Researcher: The target is a phosphatase from Pseudomonadota: MRKRWVHAAACSMVLAAAGFSSASVAQQEADLLNYVVASDRLHTSGQPDSEQLLALPDQGFDLVINLATPTSPNSIPDEGRLVTEGGASYVNIPVDWRAPTYEDFQFFSGILNQSSHDRVLVHCMLNYRASLFTFLYRTVHQGVAPEEAYEAVAAVWEPEDQWLEFGHMVLGRHGIDYRLP

The starting nanobody, numbered sequentially along its chain, is: QVQLVESGGGSVQAGGSLRLSCAASGSIRSFFALAWFRQAPGKGREGVAVIVGRQNYRDAVKGRFTISQDNAKNTLYLQMNSLKPEDTAMYYCAAGDDGGTSNDIFDPANYDYWGQGTQVTVSS

In silico complex, binder last:
Amino acid sequence: MRKRWVHAAACSMVLAAAGFSSASVAQQEADLLNYVVASDRLHTSGQPDSEQLLALPDQGFDLVINLATPTSPNSIPDEGRLVTEGGASYVNIPVDWRAPTYEDFQFFSGILNQSSHDRVLVHCMLNYRASLFTFLYRTVHQGVAPEEAYEAVAAVWEPEDQWLEFGHMVLGRHGIDYRLP
Amino acid sequence: QVQLVESGGGSVQAGGSLRLSCAASGSIRSFFALAWFRQAPGKGREGVAVIVGRQNYRDAVKGRFTISQDNAKNTLYLQMNSLKPEDTAMYYCAAGDDGGTSNDIFDPANYDYWGQGTQVTVSS
Repeated sequence: MRKRWVHAAACSMVLAAAGFSSASVAQQEADLLNYVVASDRLHTSGQPDSEQLLALPDQGFDLVINLATPTSPNSIPDEGRLVTEGGASYVNIPVDWRAPTYEDFQFFSGILNQSSHDRVLVHCMLNYRASLFTFLYRTVHQGVAPEEAYEAVAAVWEPEDQWLEFGHMVLGRHGIDYRLP
Repeated sequence: QVQLVESGGGSVQAGGSLRLSCAASGSIRSFFALAWFRQAPGKGREGVAVIVGRQNYRDAVKGRFTISQDNAKNTLYLQMNSLKPEDTAMYYCAAGDDGGTSNDIFDPANYDYWGQGTQVTVSS
């Protein structure tokens, strides 16, 4: 009697379902370029492709903020249409790589502060601008400790030159004494 | 200030393989774009493989060429397999560092630094 139900149990537990589930989850998140989860609400990446843009609402994104310029090499000319046809809102704040401004940060913050959106993708070309702007927002407007918020930047890049100056200028205007590494 | 120097060109029969290398004098991690271009006699310079976060290939080389980088060695590679006579060209390494000026990833205008080139000749 004990041998019959042991065989039935062993058969059902070893089957292919486990293999499929693992591969699907890893594949989906790995596909966004340089993808980082800064918080439950704020996700950052490099430029999504056309198929990824269409799929963002099905992944729970209801706002996309693009910080790249229209002349970015990997930009998608129809991005705004693809995002809105998929069911999310779209904003482009074209941040100049050589000369980011405090006004760029104010506009970015204003969108996020007014928004009731539950999941936001912030992206640019490679997640350099997106990760840094999101760090500044979380520190300045959400009160996250700078060391904690900076982890999402450090996962992507080490800001230099005008980006260190920009980061310190924004933090300084808001009375935050933190030196980017 | 960055200097790019190609090597690994040469002559090969159709169906053969070559691996091109591009040594950089500075860190290649800091560039937004790394590319291989080629120029056949009497033709314009055309991009064949580009890294802007992801690898991108011109249709004519997809599945045959592989672009890669080794940040520790400051080196960009182009592995070329199943070579054809139409792949005969001077091959150039290029890098871009200023955020780009064209939304065509293969546009030479996006690349600020160029190597001197290395010749690849594929005989039938």

Modeller: Every structure and binding outcome here is predicted, and none is measured.

Researcher: The first design combines V52P and T101D. In the binder, CDR2's Val52 rests against target Asn74 and Met125, while CDR3's Thr101 only grazes target Thr71.

Modeller: The pair is predicted to be strongly deleterious. No reliable pose emerges, so the contacts offer no explanation, and neither mutation can be blamed alone. We keep the starting design.

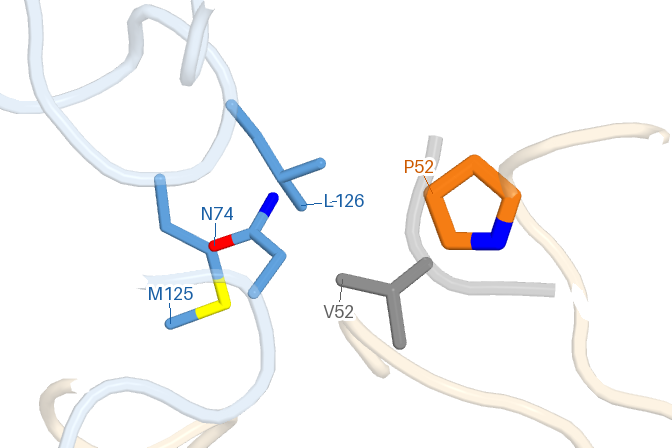
V52P, overlaid on the earlier pose near Asn74, Met125 and Leu126, with the old side chain gray, the new one orange and target residues blue, as in all close-ups. These views use one predicted model apiece and draw its polar contacts as dashes; the text follows the consensus of the predictions, so the two can differ.

Researcher: What about F32H with G99S? Phe32 in CDR1 lies against target Pro73 and Met125, and Gly99 in CDR3 skims the surface around Trp97.

Modeller: Together they are expected to help, giving the best design so far. The pose shifts: His32 meets target Trp97, Met125, Leu126 and Tyr128, and Ser99 hydrogen-bonds to target Arg98. Binder Asp97 and Asp98 also reach Trp97, and Asp98 gains a hydrogen bond to target Ser72. The closer fit may explain the gain, though the credit is shared.

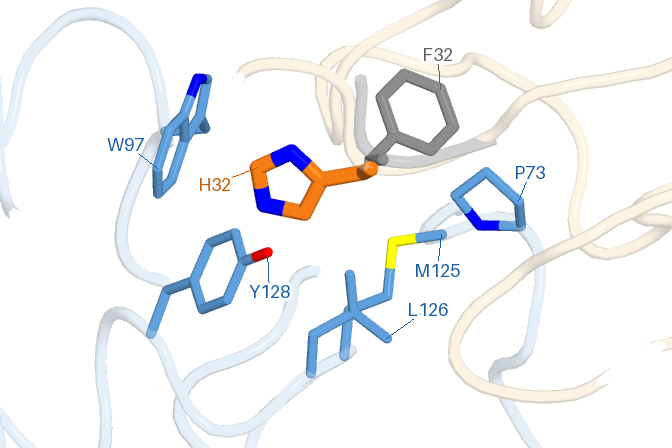
F32H beside target Pro73, Trp97, Met125, Leu126 and Tyr128.

Researcher: Next come R54Y and N103G. Arg54 in CDR2 hydrogen-bonds to the backbone of target Asp31 and leans on Leu33. Asn103 in CDR3 brushes the target's Pro73 loop.

Modeller: This design comes out far behind in the prediction and is dropped. Tyr54 keeps the Leu33 contact but loses the hydrogen bond, and binder Asp98 leaves Trp97. That lost bond may matter, as may glycine loosening CDR3.

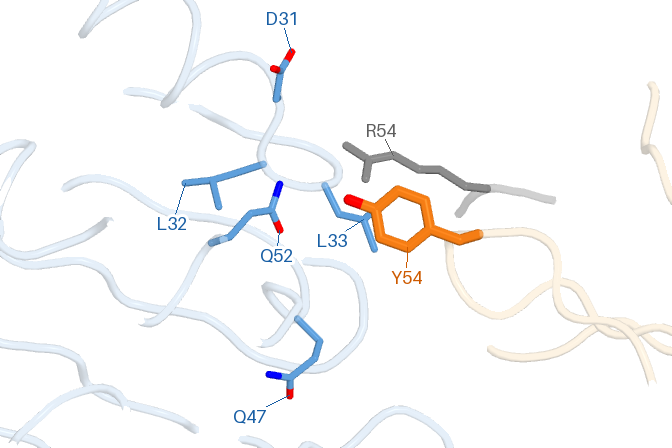
R54Y near target Asp31, Leu32 and Leu33.

Researcher: And D98L alone? Binder Asp98 hydrogen-bonds to target Ser72, forms a salt bridge with Arg129, and touches Trp97 and Met125.

Modeller: It is computed to be highly unfavorable, so Asp98 stays. Leucine touches target Pro73 and Met125 but can make neither polar interaction. The pose shifts, and although CDR1 gains hydrogen bonds, binder Val52 loses its contacts and Asp97 its salt bridge to target Arg98. The aspartate probably anchors the loop.

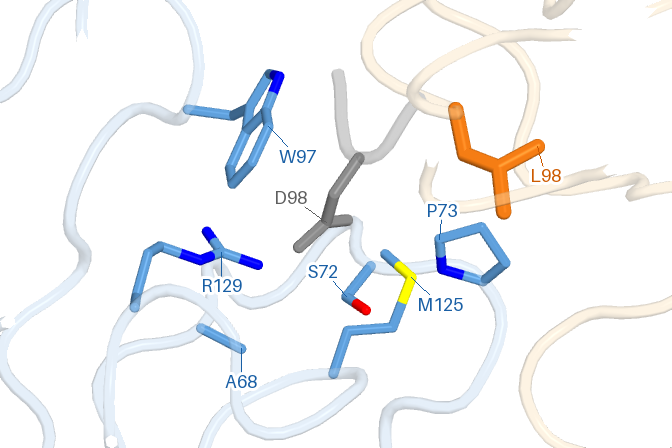
D98L among target Ser72, Pro73, Trp97, Met125 and Arg129.

Researcher: What of S30K and A33I, both in CDR1? Ser30 hardly reaches target Glu160, and Ala33 has no consistent partner.

Modeller: They are predicted to be beneficial, and both enter the best design so far. Lys30 forms a salt bridge with Glu160, while Ile33 settles against target Pro73. Longer side chains plausibly close both gaps, one by charge pairing and the other by hydrophobic contact.

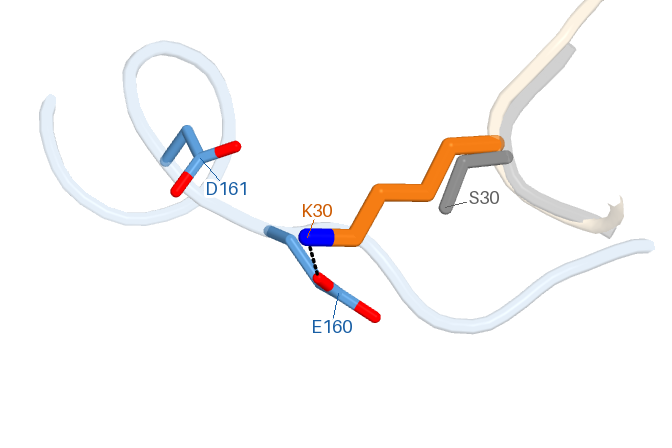
S30K near target Glu160 and Asp161.

Researcher: How about V52A with T101W? Val52 still contacts target Asn74 and Met125, and Thr101 lies at the fringe of Thr71.

Modeller: The pair is predicted to be neutral and is not adopted. Ala52 makes only faint contact, and Trp101 gains little from its bulk. CDR3 loses backbone hydrogen bonds to target Thr71 and Pro73, perhaps offset by binder Arg29 gaining one to Tyr128.

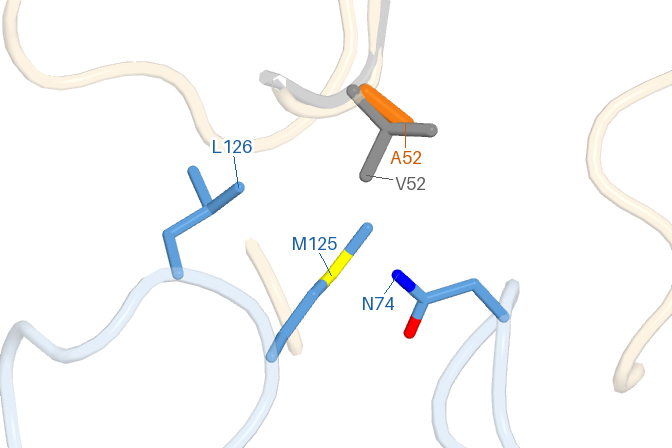
V52A beside target Asn74, Met125 and Leu126.

Researcher: Then S99Y and G100V? Ser99 hydrogen-bonds to target Arg98, and the backbone of Gly100 to Thr71.

Modeller: They are expected to hurt badly, so both are left out. Tyr99 touches Arg98 without the hydrogen bond. Val100 keeps its backbone bond and adds contact with target Ser72 and Pro73, but binder Ser102 and Asp104 lose their backbone bonds. The preceding design tolerates that loss, so crowding or strain in CDR3 may also contribute.

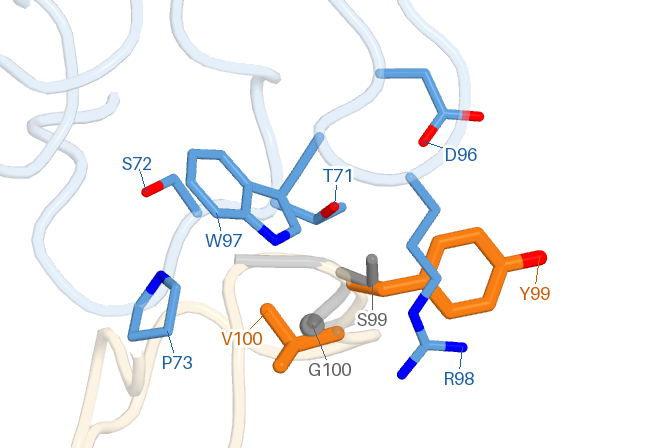
S99Y and G100V near target Thr71, Ser72, Pro73, Trp97 and Arg98.

Researcher: What does H32M do? His32 sits against target Trp97, Met125, Leu126 and Tyr128.

Modeller: It is predicted to be advantageous and joins the best design so far. Met32 has the same neighbors, and a flexible, nonpolar chain probably suits this hydrophobic patch better than histidine. Binder Arg29 gains a salt bridge to target Glu158 and Asp98 nestles against Ser72 and Pro73, although Ser99 lets go of Arg98.

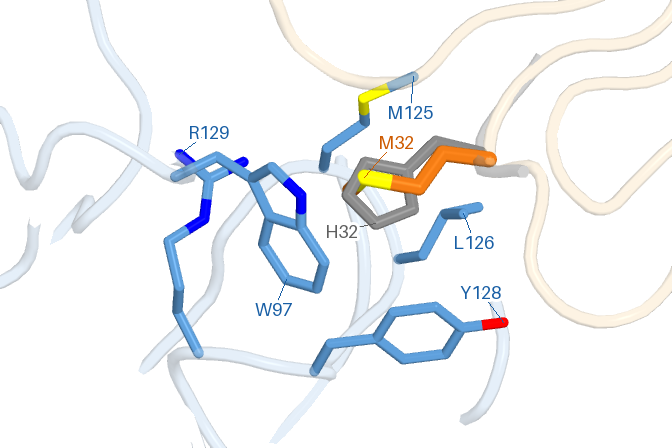
H32M among target Trp97, Met125, Leu126, Tyr128 and Arg129.

Researcher: And Q55R? Gln55 in CDR2 has no lasting contact with the target.

Modeller: The prediction is essentially unchanged, so we keep glutamine. Arg55 finds no partner either, which presumably leaves its charge with nothing to contribute.

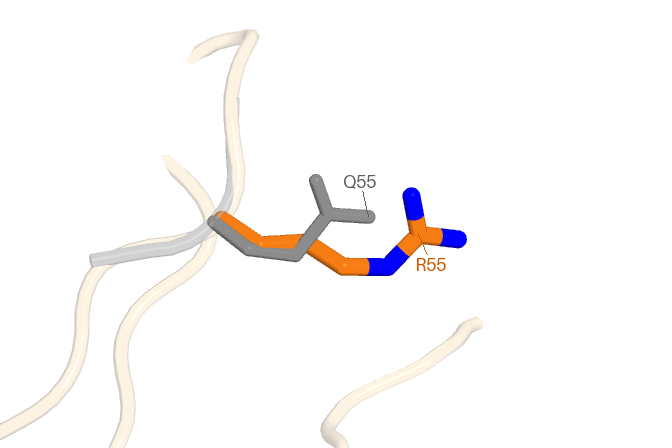
Q55R, with no target residue close enough to draw.

Researcher: Next is K30A with S99V. Lys30 has its salt bridge to target Glu160, and Ser99 now only brushes Arg98.

Modeller: That is computed to be unfavorable and is set aside. Val99 rests against Arg98, but Ala30 cannot reach Glu160, and binder Arg29 loses its bridge to Glu158. Weaker charge pairing is a likely cause, although valine's part cannot be separated.

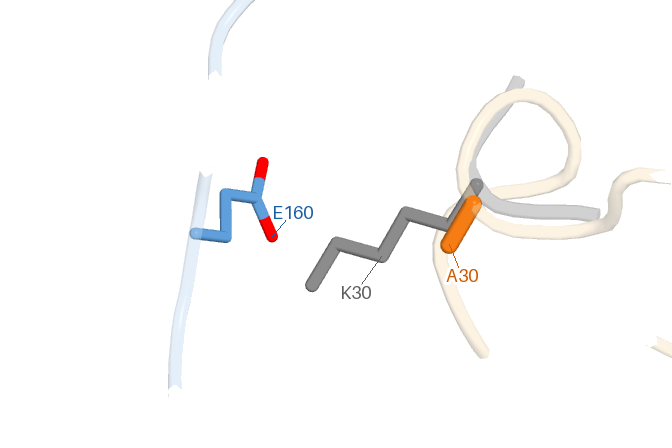
K30A near target Glu160.

Researcher: What about M32L? Met32 occupies the patch of target Trp97, Met125, Leu126 and Tyr128.

Modeller: It is predicted to be tolerated, with no clear gain, so methionine stays. Leucine covers the same residues while contacts elsewhere rearrange. This suggests that nonpolar character matters more here than methionine's exact shape.

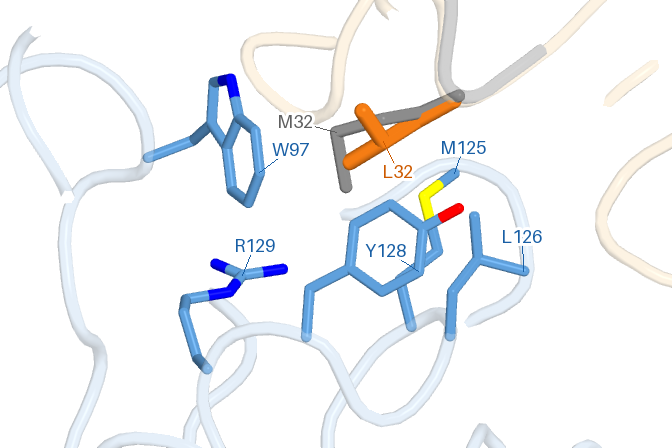
M32L among target Trp97, Met125, Leu126, Tyr128 and Arg129.

Researcher: And D98F? Asp98 bonds to target Ser72 and Arg129 while lying against Pro73, Trp97 and Met125.

Modeller: It is predicted to be severely damaging and is discarded. Phe98 retains only Trp97, and other CDR3 contacts fall away. Like leucine, the ring apparently cannot replace a carboxylate that accepts a hydrogen bond and balances Arg129's charge.

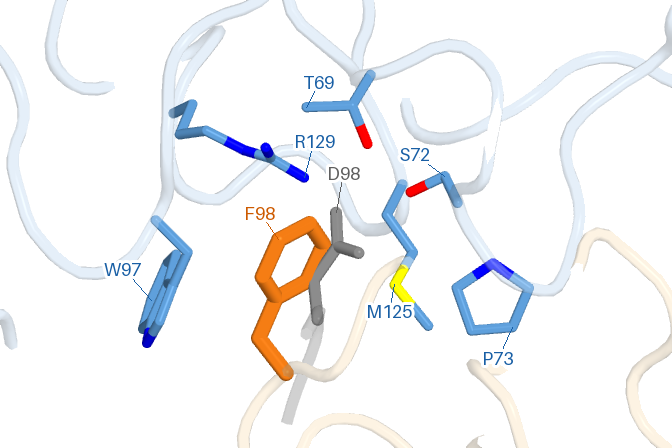
D98F among target Ser72, Pro73, Trp97, Met125 and Arg129.

Researcher: Suppose D98L comes with N103K? Asp98 has those same partners, and Asn103 now touches target Thr71.

Modeller: The design falls far behind in the prediction, and neither mutation is kept. Leu98 again lacks the polar bonds, Lys103 only skims the target, and binder Ile33 loses Pro73. Since D98L alone is very unfavorable in an earlier design, it probably explains much of this.

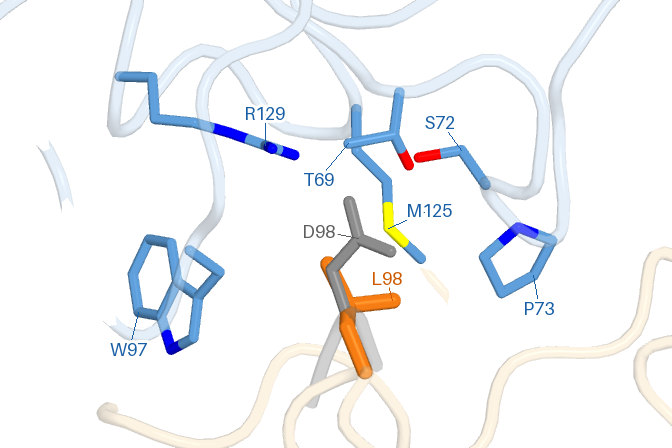
D98L near target Thr69, Ser72, Pro73, Trp97, Met125 and Arg129.

Researcher: What happens with S102R? Ser102 in CDR3 makes a backbone-to-backbone hydrogen bond with target Thr71.

Modeller: It is computed to be neutral, and serine remains. Arg102 loses that bond and makes only glancing contact, but binder Asn103 bonds to the backbone of target Ser72 and Ser99 regains Arg98. The loop seems able to trade these interactions.

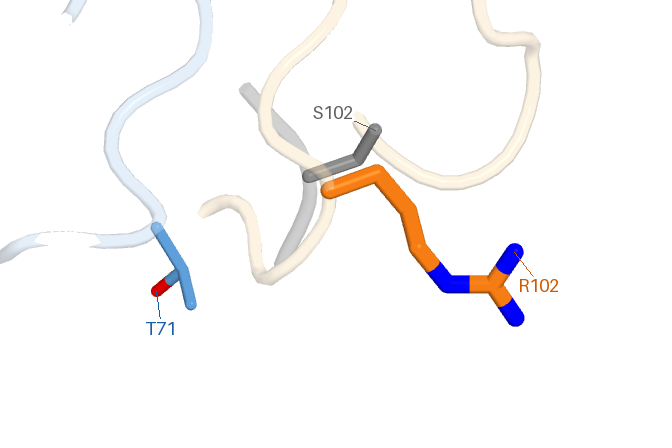
S102R beside target Thr71.

Researcher: And K30R? Lys30 lies against target Glu160 in a salt bridge.

Modeller: It is expected neither to help nor to hurt, so lysine stays. Arg30 makes the same bridge, suggesting that either long, positive side chain serves.

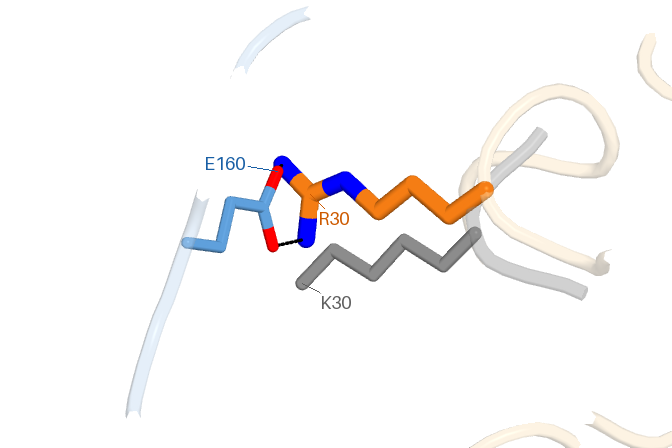
K30R near target Glu160.

Researcher: Which design is best overall?

Modeller: The one carrying S30K, F32M, A33I and G99S. It comes out far ahead of the start in the prediction, with a confidently modelled interface.

Its sequence is: QVQLVESGGGSVQAGGSLRLSCAASGSIRKFMILAWFRQAPGKGREGVAVIVGRQNYRDAVKGRFTISQDNAKNTLYLQMNSLKPEDTAMYYCAAGDDSGTSNDIFDPANYDYWGQGTQVTVSS

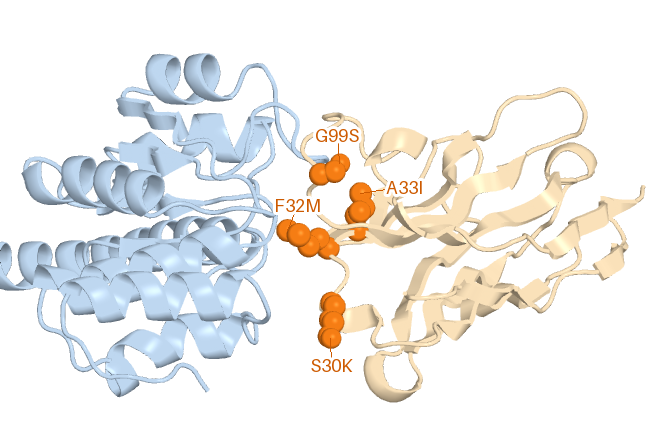
The final complex, with the target pale blue, the binder pale orange and side chains that differ from the start as orange spheres.

Researcher: So what does this target want from a binder?

Modeller: The predictions most clearly favor aspartate at binder position 98, facing target Ser72 and Arg129. They favor methionine or leucine at 32 for the hydrophobic patch around Trp97, and lysine or arginine at 30, joining Arg29 opposite the acidic Glu158 and Glu160.

Binder Ile33, Ile105 and Asn110 surround target Pro73, while CDR3's backbone hydrogen-bonds along that loop. Binder Asp97 and Asp112 pair with target Arg98, and Arg54 bonds to the backbone of Asp31. Added positive charge at 55 or 102 brings no predicted gain.

Above all, the predictions argue against hydrophobic replacements for Asp98. They also disfavor V52P with T101D, R54Y with N103G, S99Y with G100V, and K30A with S99V, though only as pairs.